Mutating a minibinder against a DUF6625 family protein

The target was a DUF6625 family protein from Pseudomonadaceae, or possibly one domain of it.

Target sequence: MFDSRSGSVTGNPSICFVIPYFGSWPFWMPLFLESCRRNPDIDWLLFTDCGTPPDLPHNVRIEHISYVDYCTLVSERLGIDFAPDNAYKLCDIKPALGYIHEDSLQGYDFWAFGDLDVAAAKTE

Starting binder sequence: MRYYYYFDHELIYNNEGKSSIKEVKFESESDSISDIKKELEEKIEKEKDPAIIKVLRFFLSLL

Backbone model:
Amino acid sequence: MFDSRSGSVTGNPSICFVIPYFGSWPFWMPLFLESCRRNPDIDWLLFTDCGTPPDLPHNVRIEHISYVDYCTLVSERLGIDFAPDNAYKLCDIKPALGYIHEDSLQGYDFWAFGDLDVAAAKTE
Amino acid sequence: MRYYYYFDHELIYNNEGKSSIKEVKFESESDSISDIKKELEEKIEKEKDPAIIKVLRFFLSLL
Repeated sequence: MFDSRSGSVTGNPSICFVIPYFGSWPFWMPLFLESCRRNPDIDWLLFTDCGTPPDLPHNVRIEHISYVDYCTLVSERLGIDFAPDNAYKLCDIKPALGYIHEDSLQGYDFWAFGDLDVAAAKTE
Repeated sequence: MRYYYYFDHELIYNNEGKSSIKEVKFESESDSISDIKKELEEKIEKEKDPAIIKVLRFFLSLL
């Protein structure tokens, strides 16, 4: 069993980042996707009403859903009335994303909530 | 020009009946992106947890 990518190695935990994102992709989305492509041992699951970017990495999945339908899903899973006016209120549900999307996360050792992270900010 | 780089993410164990969290955090500030990369590479070399290593390598690739 010599292959750094062997699926039977116990020291190879599976991780899925869950990112609900709505509106329009940020201008740095190609950079984010390239970072995902360079890290094929991690999967990303995006819930979004944005279009599918070109050349999507194999480890990035997009589940297309309208913002309204996503809020309905959240409300049903959590037993609450979640219907905020804008999508930045999605930060309030980040700790619960694993429960909300548990069917999609079957088989992963870990999940993480995340953003479409941007690496560096310059200071002047 | 100075650069500030910060990540603080939590990996949540997806096994029913366990409630453990692994915090993965990196913060650095420098005039040089390559110095920040080197600092993060050193953190990865010291790290033993394979899940944390995967996430730190992802942080590194964002630089």

Nothing was measured in a lab: every structure and outcome here was a computer prediction.

The first candidate changed A to M at position 51 and K to M at position 54. Introduced into the starting design, these mutations produced a large loss in predicted binding. Both positions lay in the binder's second helix. A51 had rested against target P13 and F110, while K54 had hydrogen-bonded to target N12 and the P13 backbone and touched I15, D41 and I42. The variant could not be placed reliably on the target, so the failure could not be traced to either methionine. The starting design remained the current lead.

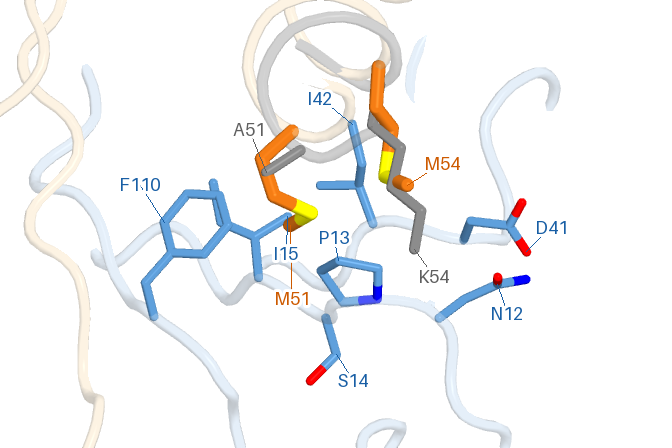
A to M at position 51 and K to M at position 54, with old side chains gray, new ones orange and target residues, including N12, P13 and F110, blue. These views use one predicted model apiece and draw its polar contacts as dashes; only those that persist from model to model count as bonds in the text.

The second candidate carried F to Y at position 7 and E to K at position 10. Its predicted binding was examined, and the result was rough parity with the current lead. In the binder's first strand, residue 7 traded a contact with target D117 for one with A119, which binder Y5 lost. Where E10 had only brushed the target, K10 lay against target F113 and made a backbone hydrogen bond to it. These small shifts may have cancelled out, and neither mutation was kept.

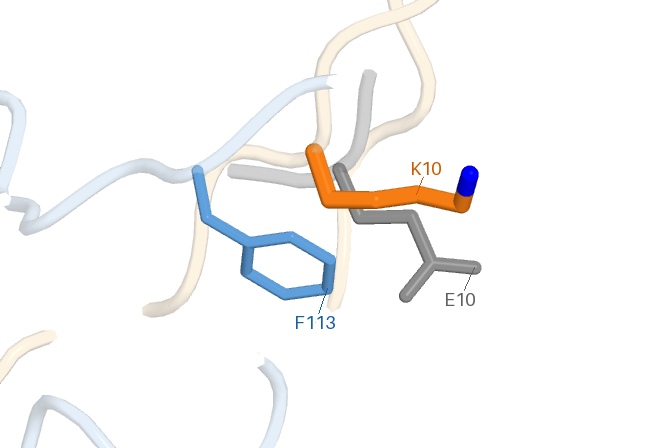
E to K at position 10, beside target F113.

The third candidate, H to F at position 9, was set against the current lead, and its predicted binding was found to be superior. In the first strand, H9 had leaned on target F17 alone, whereas F9 also reached F113, G114 and D115. Binder E10 gained a backbone hydrogen bond with target F113, and binder L11 shifted from target I15 to A112. A fully nonpolar ring probably suited the two target phenylalanines better than histidine's polar one. This candidate became the current lead.

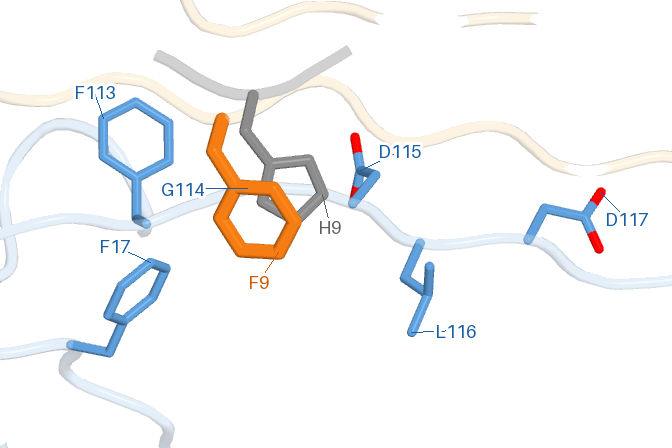
H to F at position 9, with target F17 and F113 through D117.

The fourth candidate combined P to T at position 50 with L to V at position 62. This form of the binder was predicted to grip the target far less tightly. In the second helix, P50 had touched target G11 and P13, and L62 had touched target S35. No dependable bound structure emerged for the variant. Threonine and valine both branch close to the backbone and tend to suit helices poorly, which may have contributed. Both mutations were dropped.

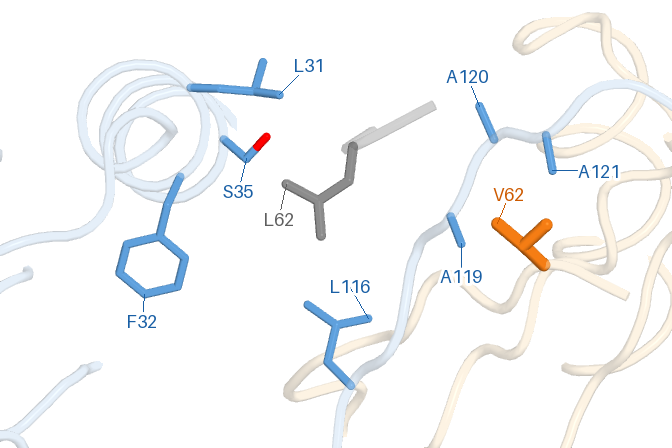
L to V at position 62, overlaid on the earlier design's pose, with target residues including L31, F32 and S35.

The fifth candidate changed F to L at position 7 and P to M at position 50. Introduced into the current lead, the pair produced a large loss in predicted binding. F7 had only grazed target D115 and L116, while P50 had sat against target G11 and P13, and the variant's placement was too uncertain to read new contacts. Proline restricts the backbone, so losing it may have loosened the helix, although the leucine could not be ruled out as a cause. The lead was unchanged.

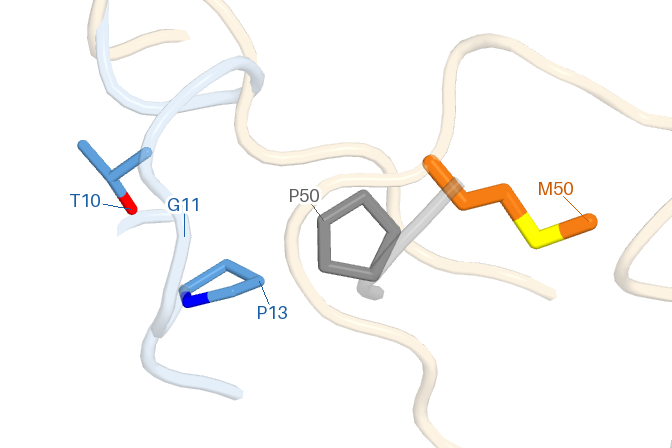
P to M at position 50, overlaid on the earlier design's pose, with target T10, G11 and P13.

The sixth candidate paired N to G at position 15 with P to Y at position 50. When its binding was computed, the result was a large loss relative to the current lead. N15, in a binder loop, had no stable contact with the target, while P50 had met target G11 and P13. The variant had no convincing bound arrangement. Adding glycine and removing proline both free the backbone, so extra flexibility was a possible cause. Neither was retained.

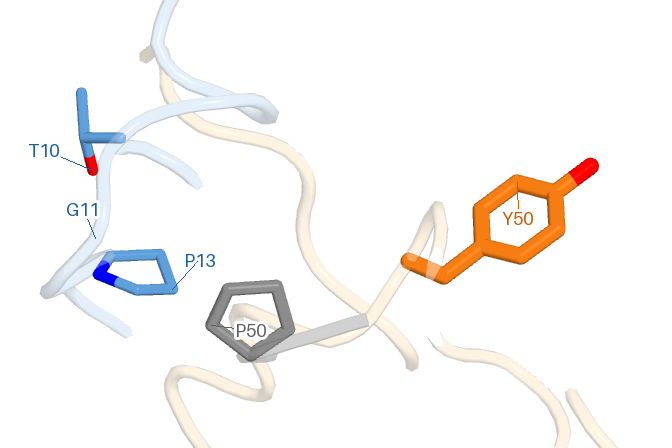
P to Y at position 50, superimposed on the earlier design's pose, with target T10, G11 and P13.

The seventh candidate, R to E at position 2 with Y to K at position 3, was compared with the current lead, and its predicted binding proved inferior. Near the beginning of the first strand, R2 had brushed target A121, K122 and T123, whereas E2 held no lasting contact. K3 grazed target A121, where Y3 had had no steady partner, and binder L11 regained target I15. These faint changes did not explain the loss. The pair was discarded.

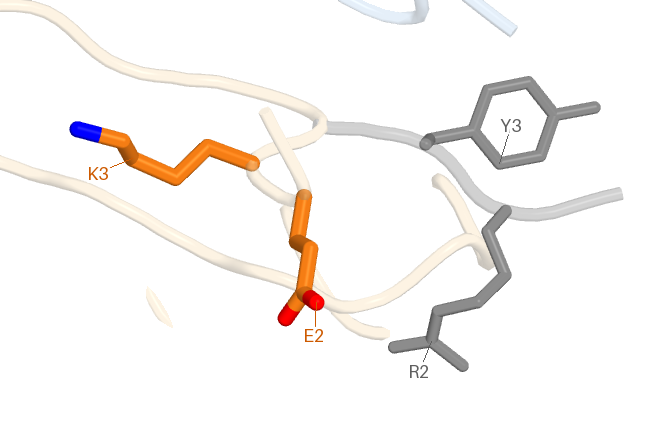
R to E at position 2 and Y to K at position 3, with the old binder overlaid on the new pose and no target residue near enough to draw.

The eighth candidate carried F to P at position 9 and N to W at position 14. This form was predicted to hold the target much less tightly. P9 reduced the broad contacts of F9 to a light touch on target F113. N14, in the loop after the first strand, had hydrogen-bonded to the backbones of target L105, Y108 and D109 and rested on F110 and W111, while W14 merely lay against target Q106. The binder shifted and lost contacts elsewhere too. Either mutation could have been responsible, since proline lacks the backbone NH used in strand pairing and tryptophan cannot mimic asparagine's compact amide. The lead stood.

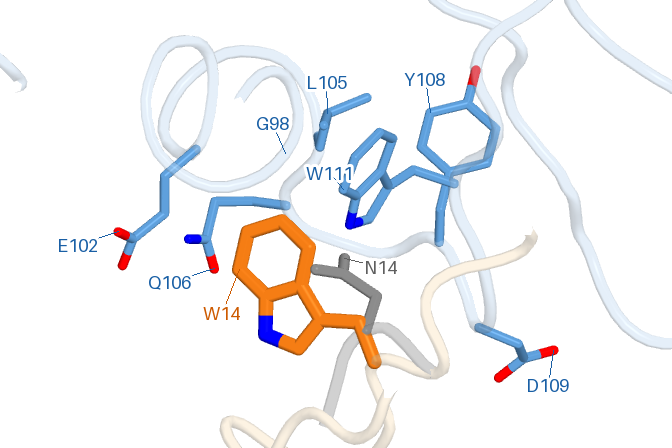
N to W at position 14, with target residues including L105, Q106, Y108 and D109.

The ninth candidate changed Y to K at position 4. Placed in the current lead, it produced essentially no net change in predicted binding. In the first strand, Y4 had touched target D117 and shared a backbone hydrogen bond with A119, and K4 kept neither steadily. Those contacts apparently added little at this stage. The mutation was not carried forward.

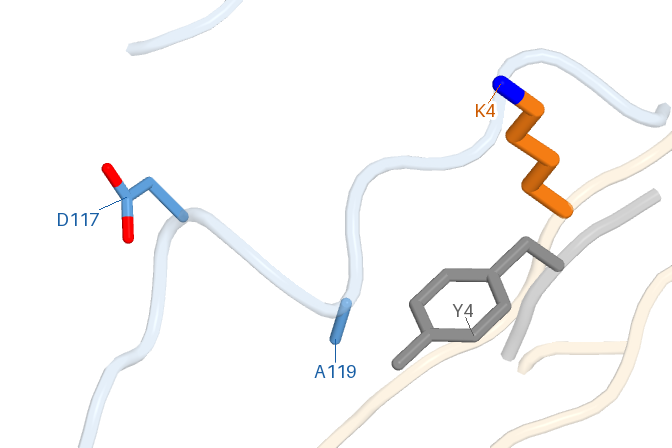
Y to K at position 4, with target D117 and A119.

For the tenth candidate, S to V at position 61, predicted binding showed a large loss relative to the current lead. Near the end of the second helix, S61 had hydrogen-bonded to target N39 and, through its backbone, to target R38. The variant could not be positioned with confidence. Because this mutation came alone, the loss belonged to position 61, probably because valine had no hydroxyl for N39 and put a bulkier, branched group in a polar spot. Serine stayed.

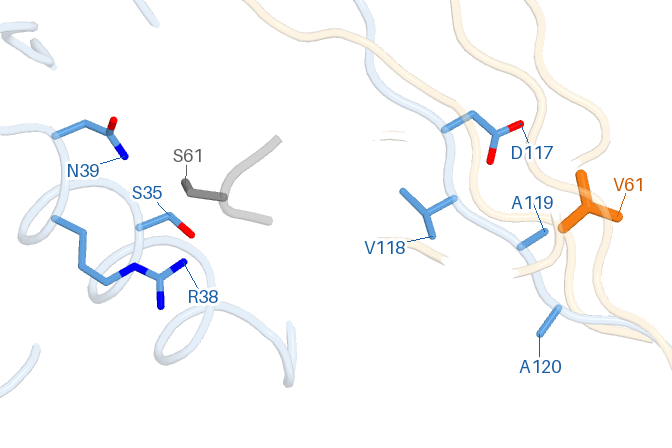
S to V at position 61, overlaid on the earlier design's pose, with target residues including S35, R38 and N39.

The eleventh candidate, I to V at position 12 with A to L at position 51, was set against the current lead, and its predicted binding was far superior. In the first strand, V12 kept the backbone hydrogen bond to target W111 and the contacts with W111 and F113. In the helix, L51 still met target F110 but reached I15 in place of P13. Binder M1, F7 and L11 picked up target K122, L116 and I15 respectively, while a few other contacts lapsed. Leucine may have filled the hydrophobic patch better than alanine, but the two mutations were not tested separately. Both passed into the new lead.

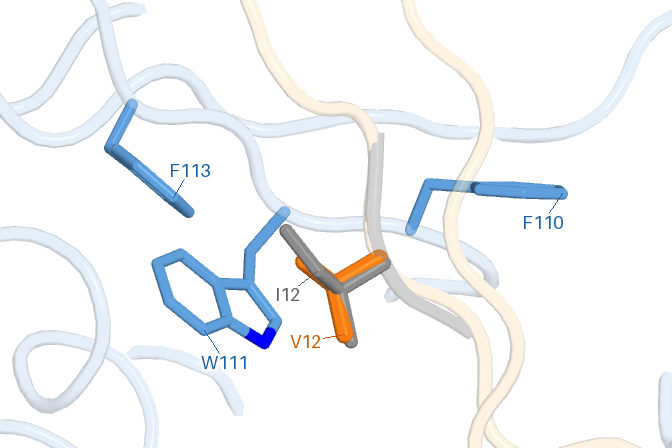
I to V at position 12, with target F110, W111 and F113.

The twelfth candidate, K to L at position 54, was predicted to grip the target about as tightly as the current lead. This helix lysine had hydrogen-bonded to target N12 and the backbones of P13 and D41. Leucine lost those bonds but still lay against target D41 and I42. That suggested the lysine's hydrocarbon stem did much of the work, as hydrogen bonds that compete with water often add little. K54 was retained.

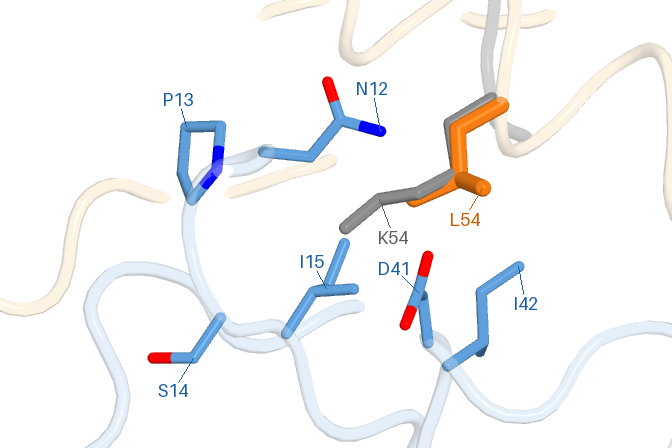
K to L at position 54, with target residues including N12, P13, D41 and I42.

The thirteenth candidate changed D to S at position 8 and F to K at position 58. Introduced into the current lead, these produced a steep loss in predicted binding. D8 had paired its strand backbone with target D115. From the helix, F58 had nestled among target F32, S35, C36, N39, I42 and W44. No trustworthy complex emerged for the variant. Burying a charge in that largely nonpolar pocket was a plausible cause, though the serine's part was unknown. Both mutations were rejected.

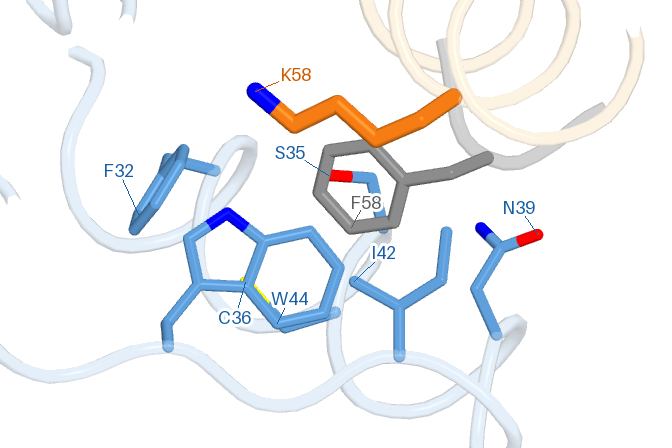
F to K at position 58, with target F32, S35, C36, N39, I42 and W44.

The fourteenth candidate combined Y to R at position 6 with L to M at position 62. Its predicted binding was examined, and the result was a gain over the current lead. R6 kept the strand's backbone hydrogen bond with target D117 and added a salt bridge to the acidic side chain. In the helix, L62 had touched target F32 and S35, whereas the longer, more flexible M62 reached L31, F32 and L116, all hydrophobic. Binder S61 exchanged a hydrogen bond to target S35 for simple contact. Charge pairing, nonpolar fit or both may have helped, and this candidate became the current lead.

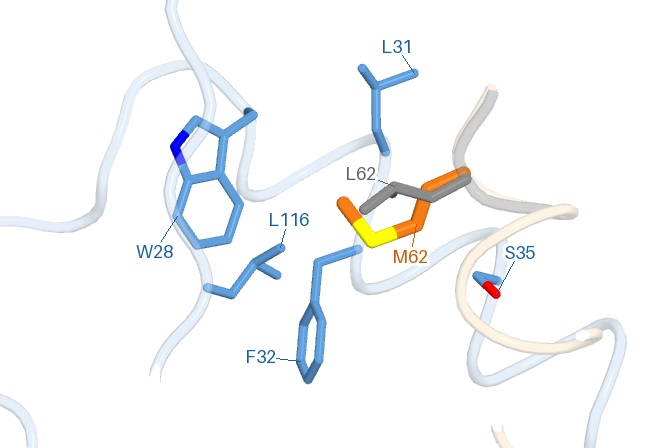
L to M at position 62, with target W28, L31, F32, S35 and L116.

The fifteenth candidate, R to V at position 6 with P to Q at position 50, was weighed against the current lead, and its predicted binding was far inferior. V6 kept the backbone bond to target D117 but lost the salt bridge. P50 had only skimmed target G11, and Q50 made no persistent contact. Binder M1 and F9 also lost touch with target K122 and F113 respectively, and binder K54 lost its hydrogen bond to target D41. The missing charge and the missing proline were both plausible causes. Neither mutation was kept.

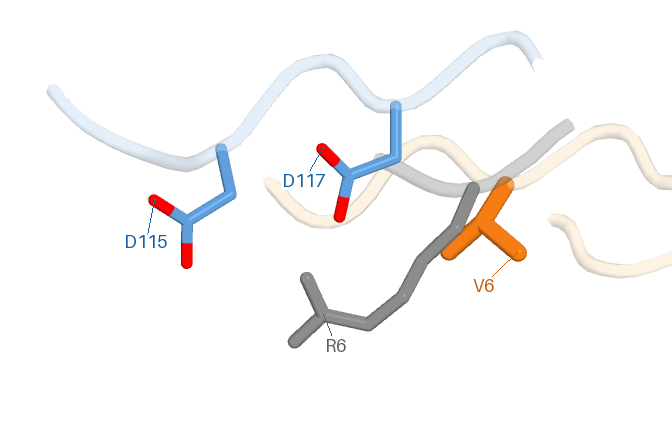
R to V at position 6, with target D115 and D117.

The sixteenth candidate carried F to H at position 7 and F to M at position 58. This form was predicted to grip the target far less tightly. F7 had rested on target L116, and F58 had filled the pocket around target F32 and W44. The variant's position was too uncertain to assign contacts. Methionine is nonpolar, so the pocket may have needed a ring's size and shape as well, but a polar histidine beside L116 could also have hurt. The lead did not change.

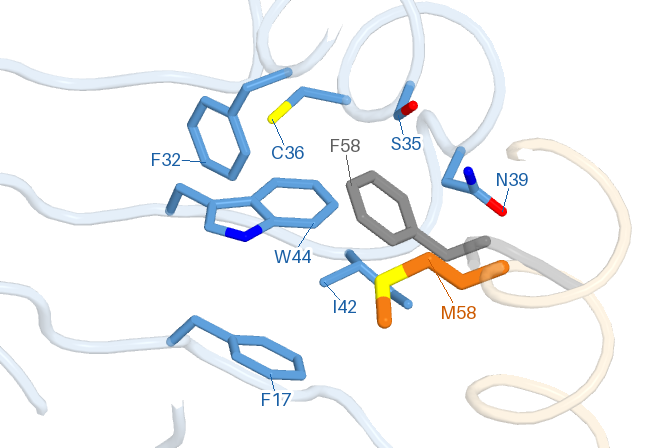
F to M at position 58, with target residues including F17, F32, I42 and W44.

The best design overall was the fourteenth candidate, predicted to bind far better than the start and with a confidently modelled interface. It carried Y to R at position 6, H to F at position 9, I to V at position 12, A to L at position 51 and L to M at position 62.

Final binder sequence: MRYYYRFDFELVYNNEGKSSIKEVKFESESDSISDIKKELEEKIEKEKDPLIIKVLRFFLSML

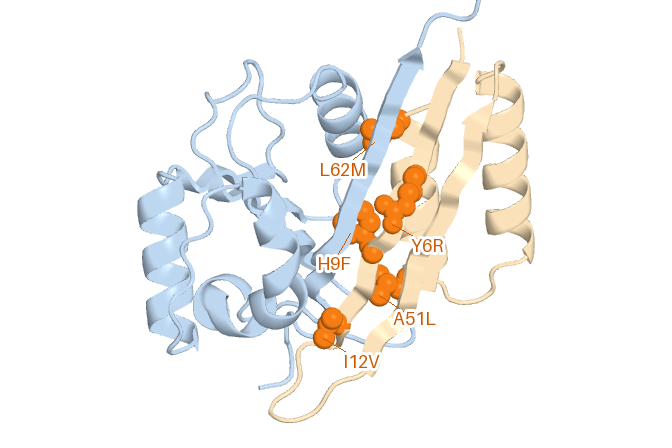
The whole final complex, with the target pale blue, the binder pale orange and side chains that differ from the start as orange spheres.

The predictions favored a binder whose first strand paired, through the backbones of its even positions from 2 to 12, with the target strand spanning W111 to A121. Along it they preferred phenylalanine at position 9, against target F17 and F113, the only gain traced to a single mutation. The best design also had arginine at 6 facing target D117, a branched nonpolar residue at 12, and asparagine at 14 bonding to the target backbone. On the helix, the favored set was proline at 50, leucine at 51 against target I15 and F110, phenylalanine at 58 in the pocket, a small polar serine at 61 near target N39, and methionine at 62 against target L31, F32 and L116. Binder position 54 accepted lysine or leucine, and position 4 tyrosine or lysine.

The predictions argued most directly against valine at binder position 61. On the weaker evidence of paired mutations, they also argued against replacing P50, removing the ring at 7 or 58, putting proline at 9 or tryptophan at 14, giving up the positive charge at 6, and placing methionines at both 51 and 54.